# Fitting a helical minibinder to an aromatic surface with acidic neighbors

This site poses two chemical problems at once. It offers aromatic and aliphatic side chains for a binder to bury, but alongside them lie carboxylates and serines, which need either water or a polar partner. The target is an immunity protein 35 domain-containing protein from Actinoplanes sp. OR16, and the binder is an 80-residue helical miniprotein.

Target sequence, possibly one domain of the protein: MRLTGVSVFAEAVASDGFRAQTGREVTLALSAYCLYRRRDGAAEPGELDGVVVPPVRESMFGGWVFTTGGVPFHVLESSFPPDPPRRQPGDHHRLAGSDPEEPVPAAGSRVRMRAGLSVADGFVADEVRDGWGIDLDRTWLVERIVRQGGDPVAAIEWSPRPIDYLIDIVRS

Starting binder: GISFIIAIRIAYLLLRFIKLENPTEGEYEEFIEQVKELVKDEDPEDAEKAVETAKIAYKAYQKTKDPFKATKFFLEKMAQ

A model of the two together, with the target as the first chain:
């Protein structure tokens, strides 16, 4: 599996100590920011196609875990604005989805989605592991690192100024 | 409103700040400056709303001692 344009936010470098080098392996967890999802039809180019894994307990941000090709993602829905999740008895936390008939995808269901990707925040990886029993960490070969709005660089290193990056990664 | 990804990044900054326990005035000012940096390219009215809502969410944490409710409050307000 090859993922391109995965965001590395400055706070991952500063607060979580994230480091990477072009041509080297890195262990990281992934978040997906779902723009839309669907359950029917074949996956289109640029869509992720996988299976929903049930949460063990309610998380701080909600969301769900999705696996494809043995790679897990913590997913948050891009429908965040404009509508807040509805509340009903027993419906404590729900993110609005792109499918109004299935606001949270059922566990074990197949989903196709278009999403922005990032290296997951350390709180997310910890919450998913501790609360849901799912280890999001996987090892990837780093093919390319680009400063956001800038040129390719050899590495992500400590910086006194906040810098966001994009990385291209391949499953080791 | 501000972008979904920016709102999530602010929510994570708030969680990190809350975990300092008894933060200094300097640490609070640094947190607010980090929020301002994240929203610097957003519409000025949306950026101001985000900064002010982050301050209110921290005050809500100080009253409730519940970091998850504070960050959820922030995200819900940004969704409006």
């Amino acid at each position: 599996m090859r993922l391109t344009g995965v965001s590395v936010f400055a706070e991952a470098v500063a607060s979580d100590g994230f480091r990477a080098q072009t041509g080297r392996e890195v262990t990281l967890a992934l978040s997906a920011y779902c723009l839309y999802r669907r359950r029917d039809g074949a996956a289109e180019p640029g869509e992720l196609d996988g299976v929903v894994v049930p949460p063990v307990r309610e998380s701080m941000f909600g969301g769900w875990v999705f696996t494809t090709g043995g790679v897990p993602f913590h997913v948050l829905e891009s429908s965040f604005p404009p509508d807040p999740p509805r509340r009903q008895p027993g419906d404590h936390h729900r993110l609005a989805g792109s499918d109004p008939e299935e606001p949270v995808p059922a566990a074990g269901s197949r989903v196709r989605m278009r999403a922005g990707l990032s290296v997951a925040d350390g709180f997310v990886a910890d919450e998913v592991r501790d609360g849901w029993g799912i280890d999001l960490d996987r090892t990837w070969l780093v093919e390319r690192i680009v400063r956001q709005g800038g040129d390719p660089v050899a590495a992500i290193e400590w910086s006194p100024r906040p810098i966001d990056y994009l990385i291209d990664i391949v499953r080791s | 409103g501000i972008s979904f990804i920016i709102a999530i990044r602010i929510a994570y900054l708030l969680l990190r700040f809350i975990k300092l326990e008894n933060p200094t005035e300097g640490e609070y000012e640094e947190f607010i400056e980090q929020v301002k940096e994240l929203v610097k390219d957003e519409d000025p009215e949306d950026a101001e709303k985000a900064v002010e809502t982050a301050k209110i969410a921290y005050k809500a944490y100080q009253k409730t001692k519940d970091p998850f409710k504070a960050t959820k409050f922030f995200l819900e307000k940004m969704a409006q």

All structures and outcomes here are computed rather than measured, so read each effect on binding as a prediction. Every mutant is made from, and compared with, the working design, meaning the best sequence up to that point.

## 1. Phe4Trp, Leu15Trp and Lys19Tyr

After Phe4Trp, Leu15Trp and Lys19Tyr, the binder is predicted to show a large loss in affinity relative to the starting design. All three sit on helix 1. Originally, Phe4 nestles among the target's Tyr33, Leu76, Glu77, Ser78 and Phe80, Leu15 covers its Met60, Phe61 and Phe123, and Lys19 also leans on Phe123.

The mutant has no reliably modeled binding mode. The bigger rings may overcrowd the interface, but none can be blamed individually. The starting sequence remains the working design.

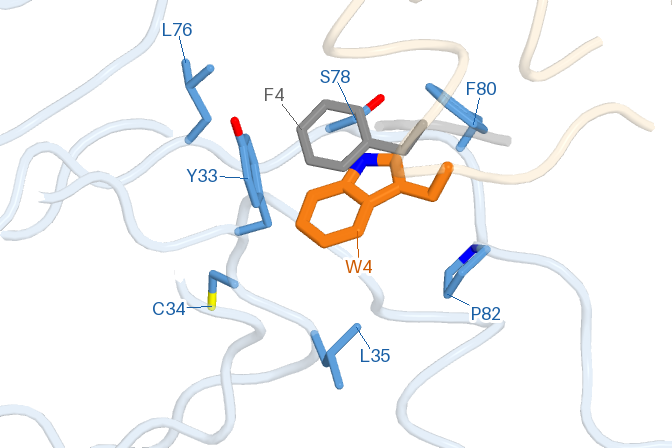
Phe4Trp, with the old side chain in gray, the new one in orange, and target residues including Tyr33, Leu76, Ser78 and Phe80 in blue. Dashes in these pictures mark polar contacts in a single prediction; the text counts only contacts that most of the models share.

## 2. Ile5Leu

Predicted binding to the target after Ile5Leu is reduced. Either isomer reaches from helix 1 to the target's Phe9 and Tyr33, so the differences show up elsewhere. Binder Phe4 loses target Leu76, and binder Arg16 slips off target Phe123, while binder Pro67 picks up target Met60. Moving the side-chain branch may change how the whole helix seats. Ile5 stays.

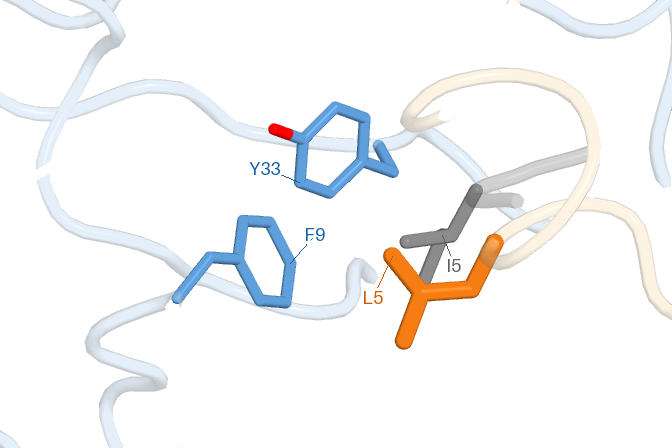
Ile5Leu beside the target's Phe9 and Tyr33.

## 3. Ile5Ala, Arg9Ile and Arg16His

The variant with Ile5Ala, Arg9Ile and Arg16His shows far poorer predicted binding. In the working design, Arg9 lies against the target's Phe9 and Glu11 and forms salt bridges with Glu11 and Asp164. Farther along helix 1, Arg16 pairs with the target's Asp16 and Asp121, hydrogen-bonds to its Ser15 and rests on its Phe123.

The mutant cannot be placed on the target with confidence. Losing both arginines near acidic residues is a plausible cause, although alanine also removes hydrophobic bulk at position 5. None of these substitutions is kept.

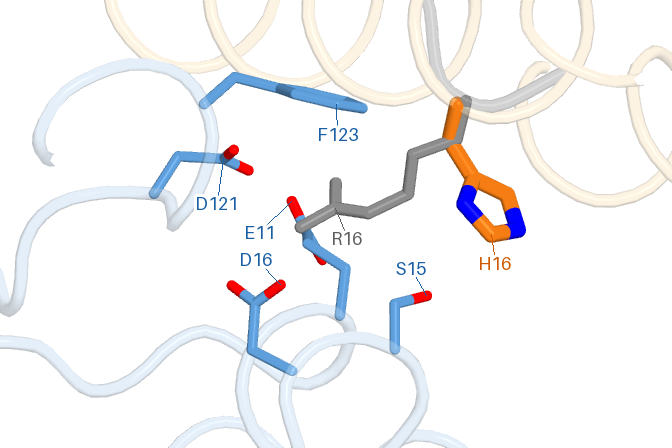
Arg16His, with the mutant laid onto the earlier design's pose, near target Glu11, Ser15, Asp16, Asp121 and Phe123.

## 4. Tyr12Lys

Honestly, the Tyr12Lys mutant looks like a big step backward in predicted affinity. Tyr12 sits midway along helix 1, against the target's Phe61, Asp121 and Val124, and with lysine there no convincing complex emerges. A positive charge near Asp121 sounds attractive, but the position probably needs a ring to cover its hydrophobic neighbors, and burying an ammonium group is costly. The substitution is dropped.

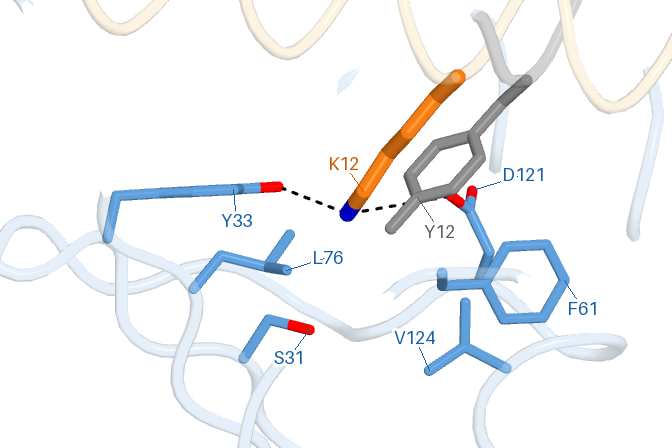
Tyr12Lys among target residues including Phe61, Asp121 and Val124.

## 5. Phe68Tyr

In the model, Phe68Tyr leaves the binder about as sticky toward the target as before. This helix 4 residue touches the target's Met60 with either ring, and the added hydroxyl finds no new partner across the interface. The working design is unchanged.

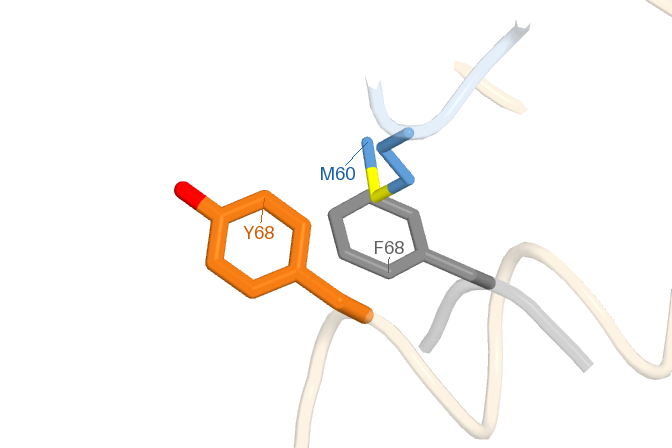
Phe68Tyr next to the target's Met60.

## 6. Ile5Val, Leu15Lys and Met78Gln

Against the working design, the combination of Ile5Val, Leu15Lys and Met78Gln is predicted to be far worse. Valine shortens the side chain facing target Phe9 and Tyr33. Lysine brings a charge to the patch of target Met60, Phe61 and Phe123, and glutamine puts an amide where helix 4 meets target Phe80.

No dependable docking arrangement remains. Lys15 is the chemically obvious suspect, but this mutant does not isolate it, and all three substitutions are discarded.

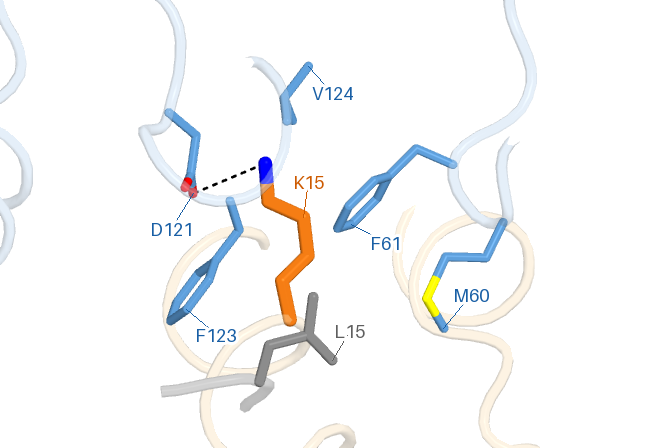
Leu15Lys with the target's Met60, Phe61, Asp121, Phe123 and Val124.

## 7. Arg16Tyr

After Arg16Tyr, the binder is expected to lose affinity relative to the working design. Tyrosine fits in respectably, touching the target's Ser15, Asp16, Asp121 and Phe123 and hydrogen-bonding to both aspartates. However, the salt bridges and the hydrogen bond to Ser15 are gone. Neutral hydrogen bonds seem an incomplete replacement for positive charge in this acidic corner, and Arg16 is retained.

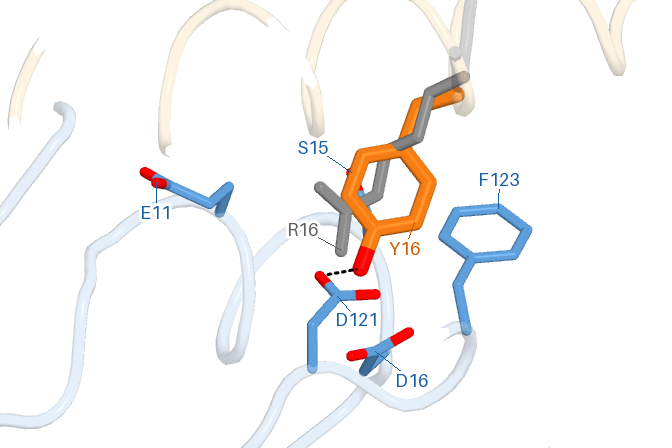
Arg16Tyr near target Glu11, Ser15, Asp16, Asp121 and Phe123.

## 8. Phe4Arg

Computed binding after Phe4Arg is weaker. Arginine still lies against the target's Ser78 and Phe80 but gives up its Tyr33, Leu76 and Glu77. Binder Ile8 gains a contact with target Tyr33, apparently too little to compensate. A flexible, charged chain likely fills this largely hydrophobic pocket less well than a phenyl ring. Phe4 stays.

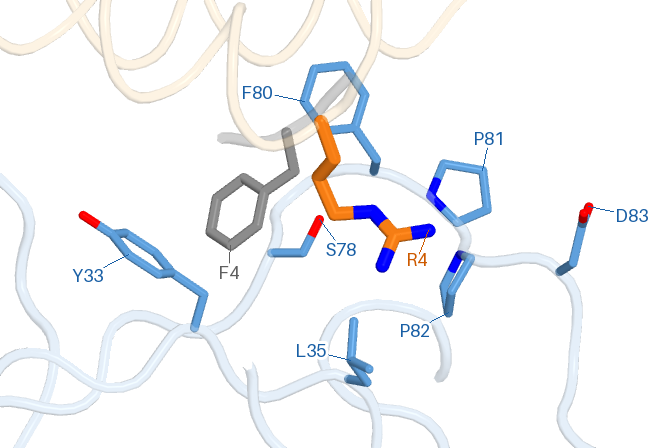
Phe4Arg among target residues including Tyr33, Ser78 and Phe80.

## 9. Ala79Asp

The Ala79Asp variant shows essentially unchanged predicted binding. At the end of helix 4, aspartate touches the target's Phe80 just as alanine does. The position may be exposed enough for a carboxylate to stay hydrated. With nothing gained, the substitution is not adopted.

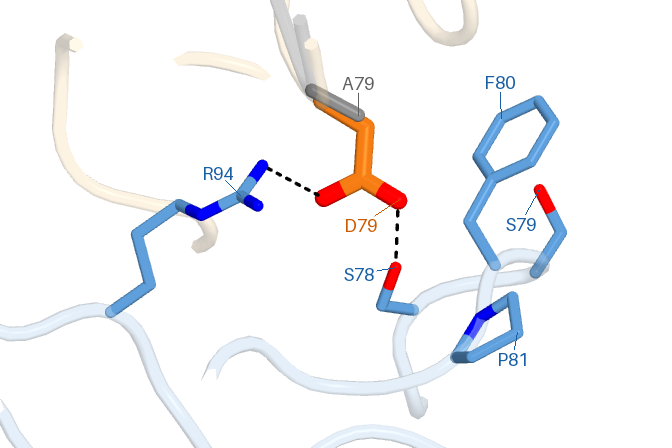
Ala79Asp with target Ser78, Ser79, Phe80, Pro81 and Arg94.

## 10. Arg16Glu

Frankly, the Arg16Glu mutant looks like a major setback for modeled binding. It puts a negative charge where arginine pairs with the target's Asp16 and Asp121, and the binder no longer settles into a credible position. Repulsion would explain the order at this site, with arginine ahead, neutral tyrosine behind it and glutamate far behind. The working design keeps Arg16.

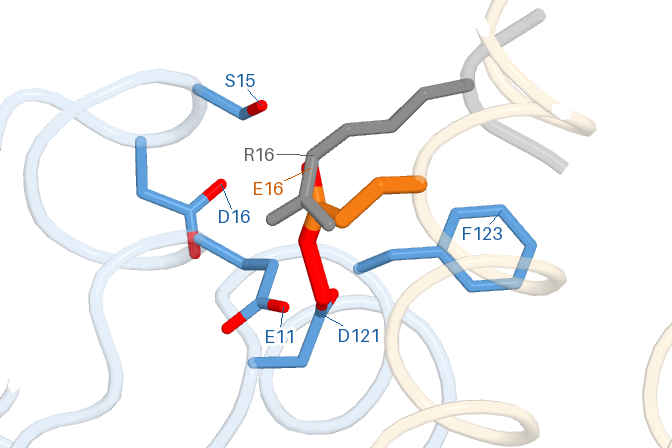
Arg16Glu alongside the target's Glu11, Ser15, Asp16, Asp121 and Phe123.

## 11. Phe68Thr

Phe68Thr is predicted to make the binder stickier toward the target. Threonine touches the target's Met60, as phenylalanine and tyrosine do, so the contacts alone do not explain the gain. Perhaps a smaller side chain lets helix 4 sit more comfortably. Thr68 enters the working design.

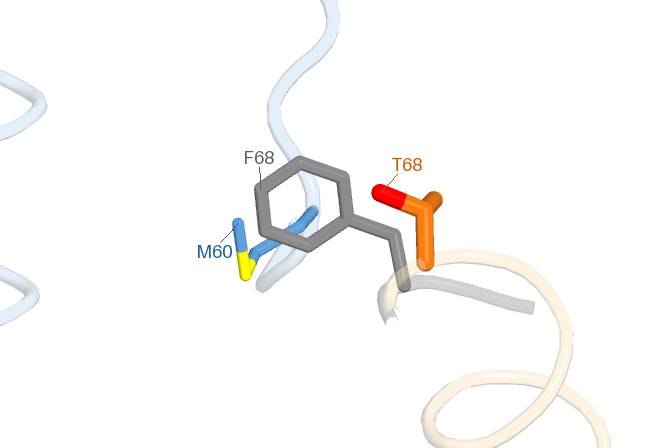
Phe68Thr beside the target's Met60.

## 12. Ile5Pro

Compared with the working design, now carrying Thr68, Ile5Pro comes out worse in predicted binding. Proline keeps the contact with target Phe9 but loses target Tyr33, and the binder docks differently. Proline has less reach than isoleucine and lacks a backbone NH, so both packing and the start of helix 1 could suffer. It is not carried forward.

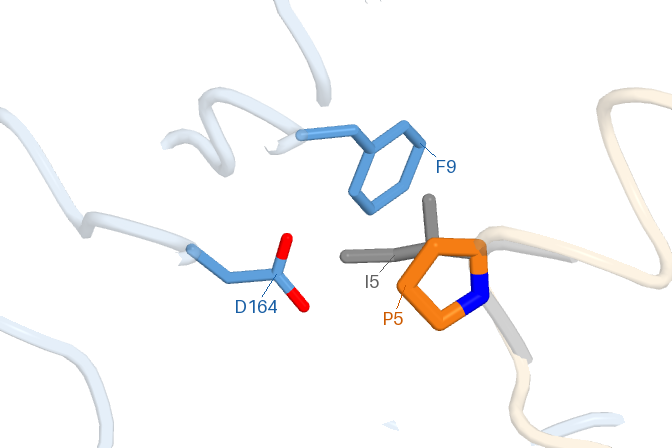
Ile5Pro, with the old binder laid onto the new pose, near target Phe9 and Asp164.

## 13. Ile2Lys

After Ile2Lys, the binder shows a computed loss in affinity. Position 2 lies in the loop before helix 1, and neither residue makes a lasting contact with the target. Farther away, binder Arg16 loses its packing against target Phe123. The effect seems indirect, and the contacts offer no clear mechanism. Ile2 remains.

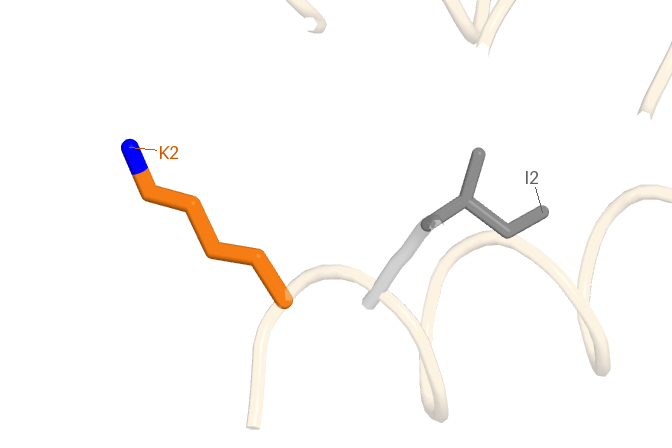
Ile2Lys, with the old binder laid onto the new pose and no target residue close enough to be drawn.

## 14. Arg9Lys

Predicted binding to the target after Arg9Lys is sharply reduced. The charge is conserved, yet no trustworthy bound arrangement is found. Arginine's longer reach and broad guanidinium group may be what let it bridge the target's Glu11 and Asp164 while lying against its Phe9. Lysine's single ammonium group would struggle to do all of that. Arg9 stays.

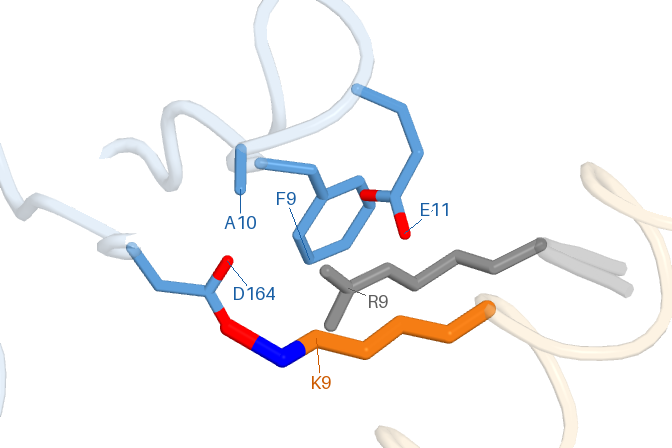
Arg9Lys with the target's Phe9, Ala10, Glu11 and Asp164.

## 15. Ile8Met

The Ile8Met variant shows better modeled binding. From helix 1, isoleucine reaches only the target's Leu76. Methionine keeps that contact and extends to the target's Tyr33 and Phe61. Its long, unbranched chain and polarizable sulfur suit aromatic neighbors, and it probably fills space that isoleucine leaves open. Met8 joins Thr68 in the working design.

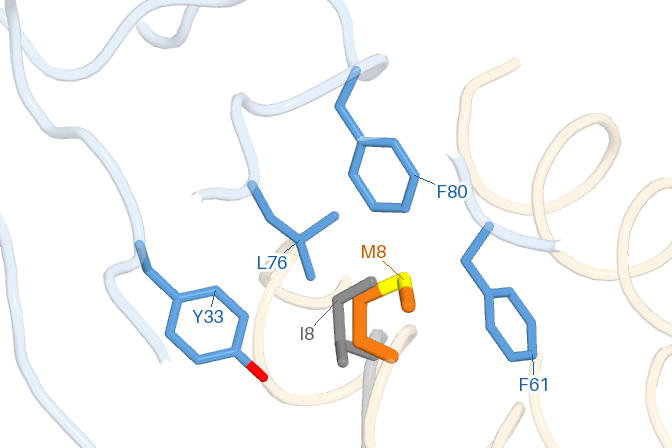
Ile8Met among target Tyr33, Phe61, Leu76 and Phe80.

## 16. Ile5Pro, Tyr12Phe and Thr71Val

Honestly, the mutant with Ile5Pro, Tyr12Phe and Thr71Val looks like a long step backward in computed affinity. The binder shifts on the target. Pro5 holds target Phe9 but loses Tyr33, while Phe12 trades target Phe61 for Phe9 and keeps Asp121 and Val124. On helix 4, where Thr71 only grazes target Met60 and Phe61, Val71 lands on target Leu76 instead. Binder Glu37 also leaves target Pro162.

Proline is the leading suspect, since on its own it alters the docking and lowers predicted binding. The combination is set aside.

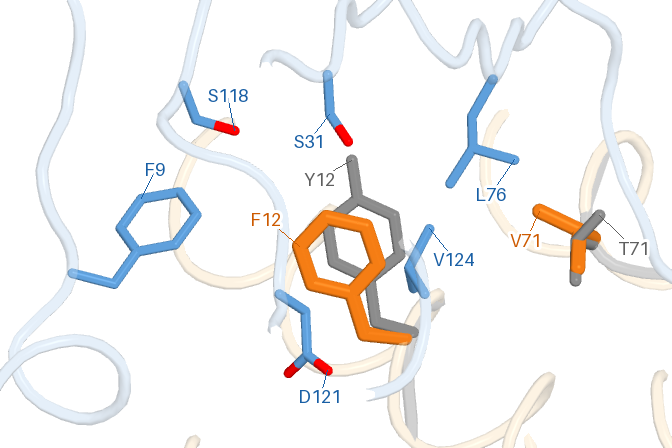
Tyr12Phe and Thr71Val, with the old binder laid onto the new pose, near target residues including Phe9, Leu76, Asp121 and Val124.

## 17. Tyr12Phe, Thr71Val and Ala79Lys

Together, Tyr12Phe, Thr71Val and Ala79Lys render the binder stickier in the model. Phe12 keeps tyrosine's contacts with target Phe61, Asp121 and Val124. Val71 now rests against target Met60 and Phe61, and Lys79 touches target Ser79 as well as Phe80.

Removing two hydroxyls near a hydrophobic patch may make it cheaper to bury, although no single substitution can take the credit. The result also supports the suspicion of proline in the previous mutant, which shares Phe12 and Val71 but lacks Lys79. All three substitutions are kept.

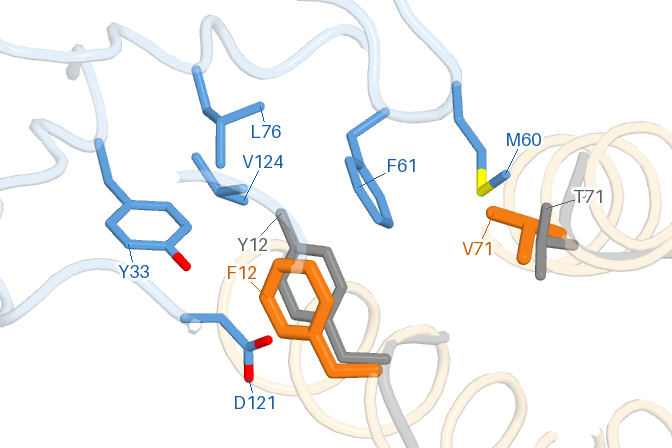
Tyr12Phe and Thr71Val with target Tyr33, Met60, Phe61, Leu76, Asp121 and Val124.

## What this target wants from a binder

The best design overall carries Ile8Met, Tyr12Phe, Phe68Thr, Thr71Val and Ala79Lys. It is predicted to bind far better than the starting design, and its interface is modeled with confidence.

Final sequence: GISFIIAMRIAFLLLRFIKLENPTEGEYEEFIEQVKELVKDEDPEDAEKAVETAKIAYKAYQKTKDPTKAVKFFLEKMKQ

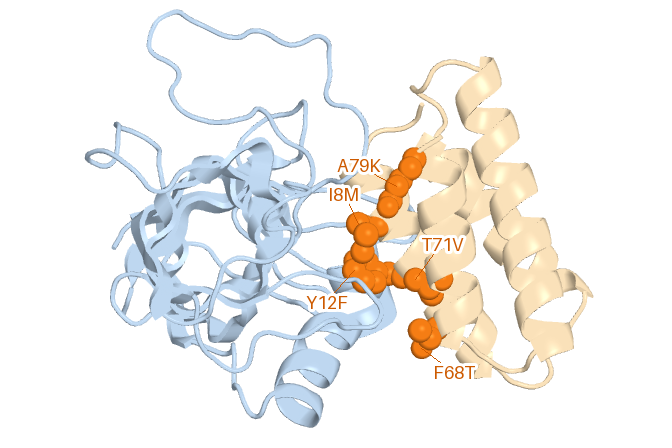
The whole final complex, with the target in pale blue, the binder in pale orange and side chains that differ from the start as orange spheres.

The predictions favor an interface carried mainly by helix 1. Its hydrophobic face does best with phenylalanine at 4, isoleucine at 5, methionine at 8 and an aromatic ring at 12. Leu15 extends that face, though it is only ever replaced alongside other residues. Together these cover the target's Phe9, Tyr33, Met60, Phe61, Leu76, Phe80, Phe123 and Val124. The acidic groups call for arginine, at binder position 9 for target Glu11 and Asp164, and at 16 for target Asp16 and Asp121.

Helix 4 appears more adaptable. Threonine is favored over a ring at 68, valine at 71 belongs to a favorable combination, and position 79 accommodates either charge. In the final model, binder Lys72 also pairs with target Glu58, binder Met78 meets target Phe80, and Glu37 on helix 2 touches target Pro162.

The predictions argue against charged residues on helix 1's hydrophobic face, several bulky substitutions there at once, leucine or proline at 5, and lysine at 2. They also disfavor replacing either interface arginine, especially with glutamate at 16 or with a seemingly conservative lysine at 9.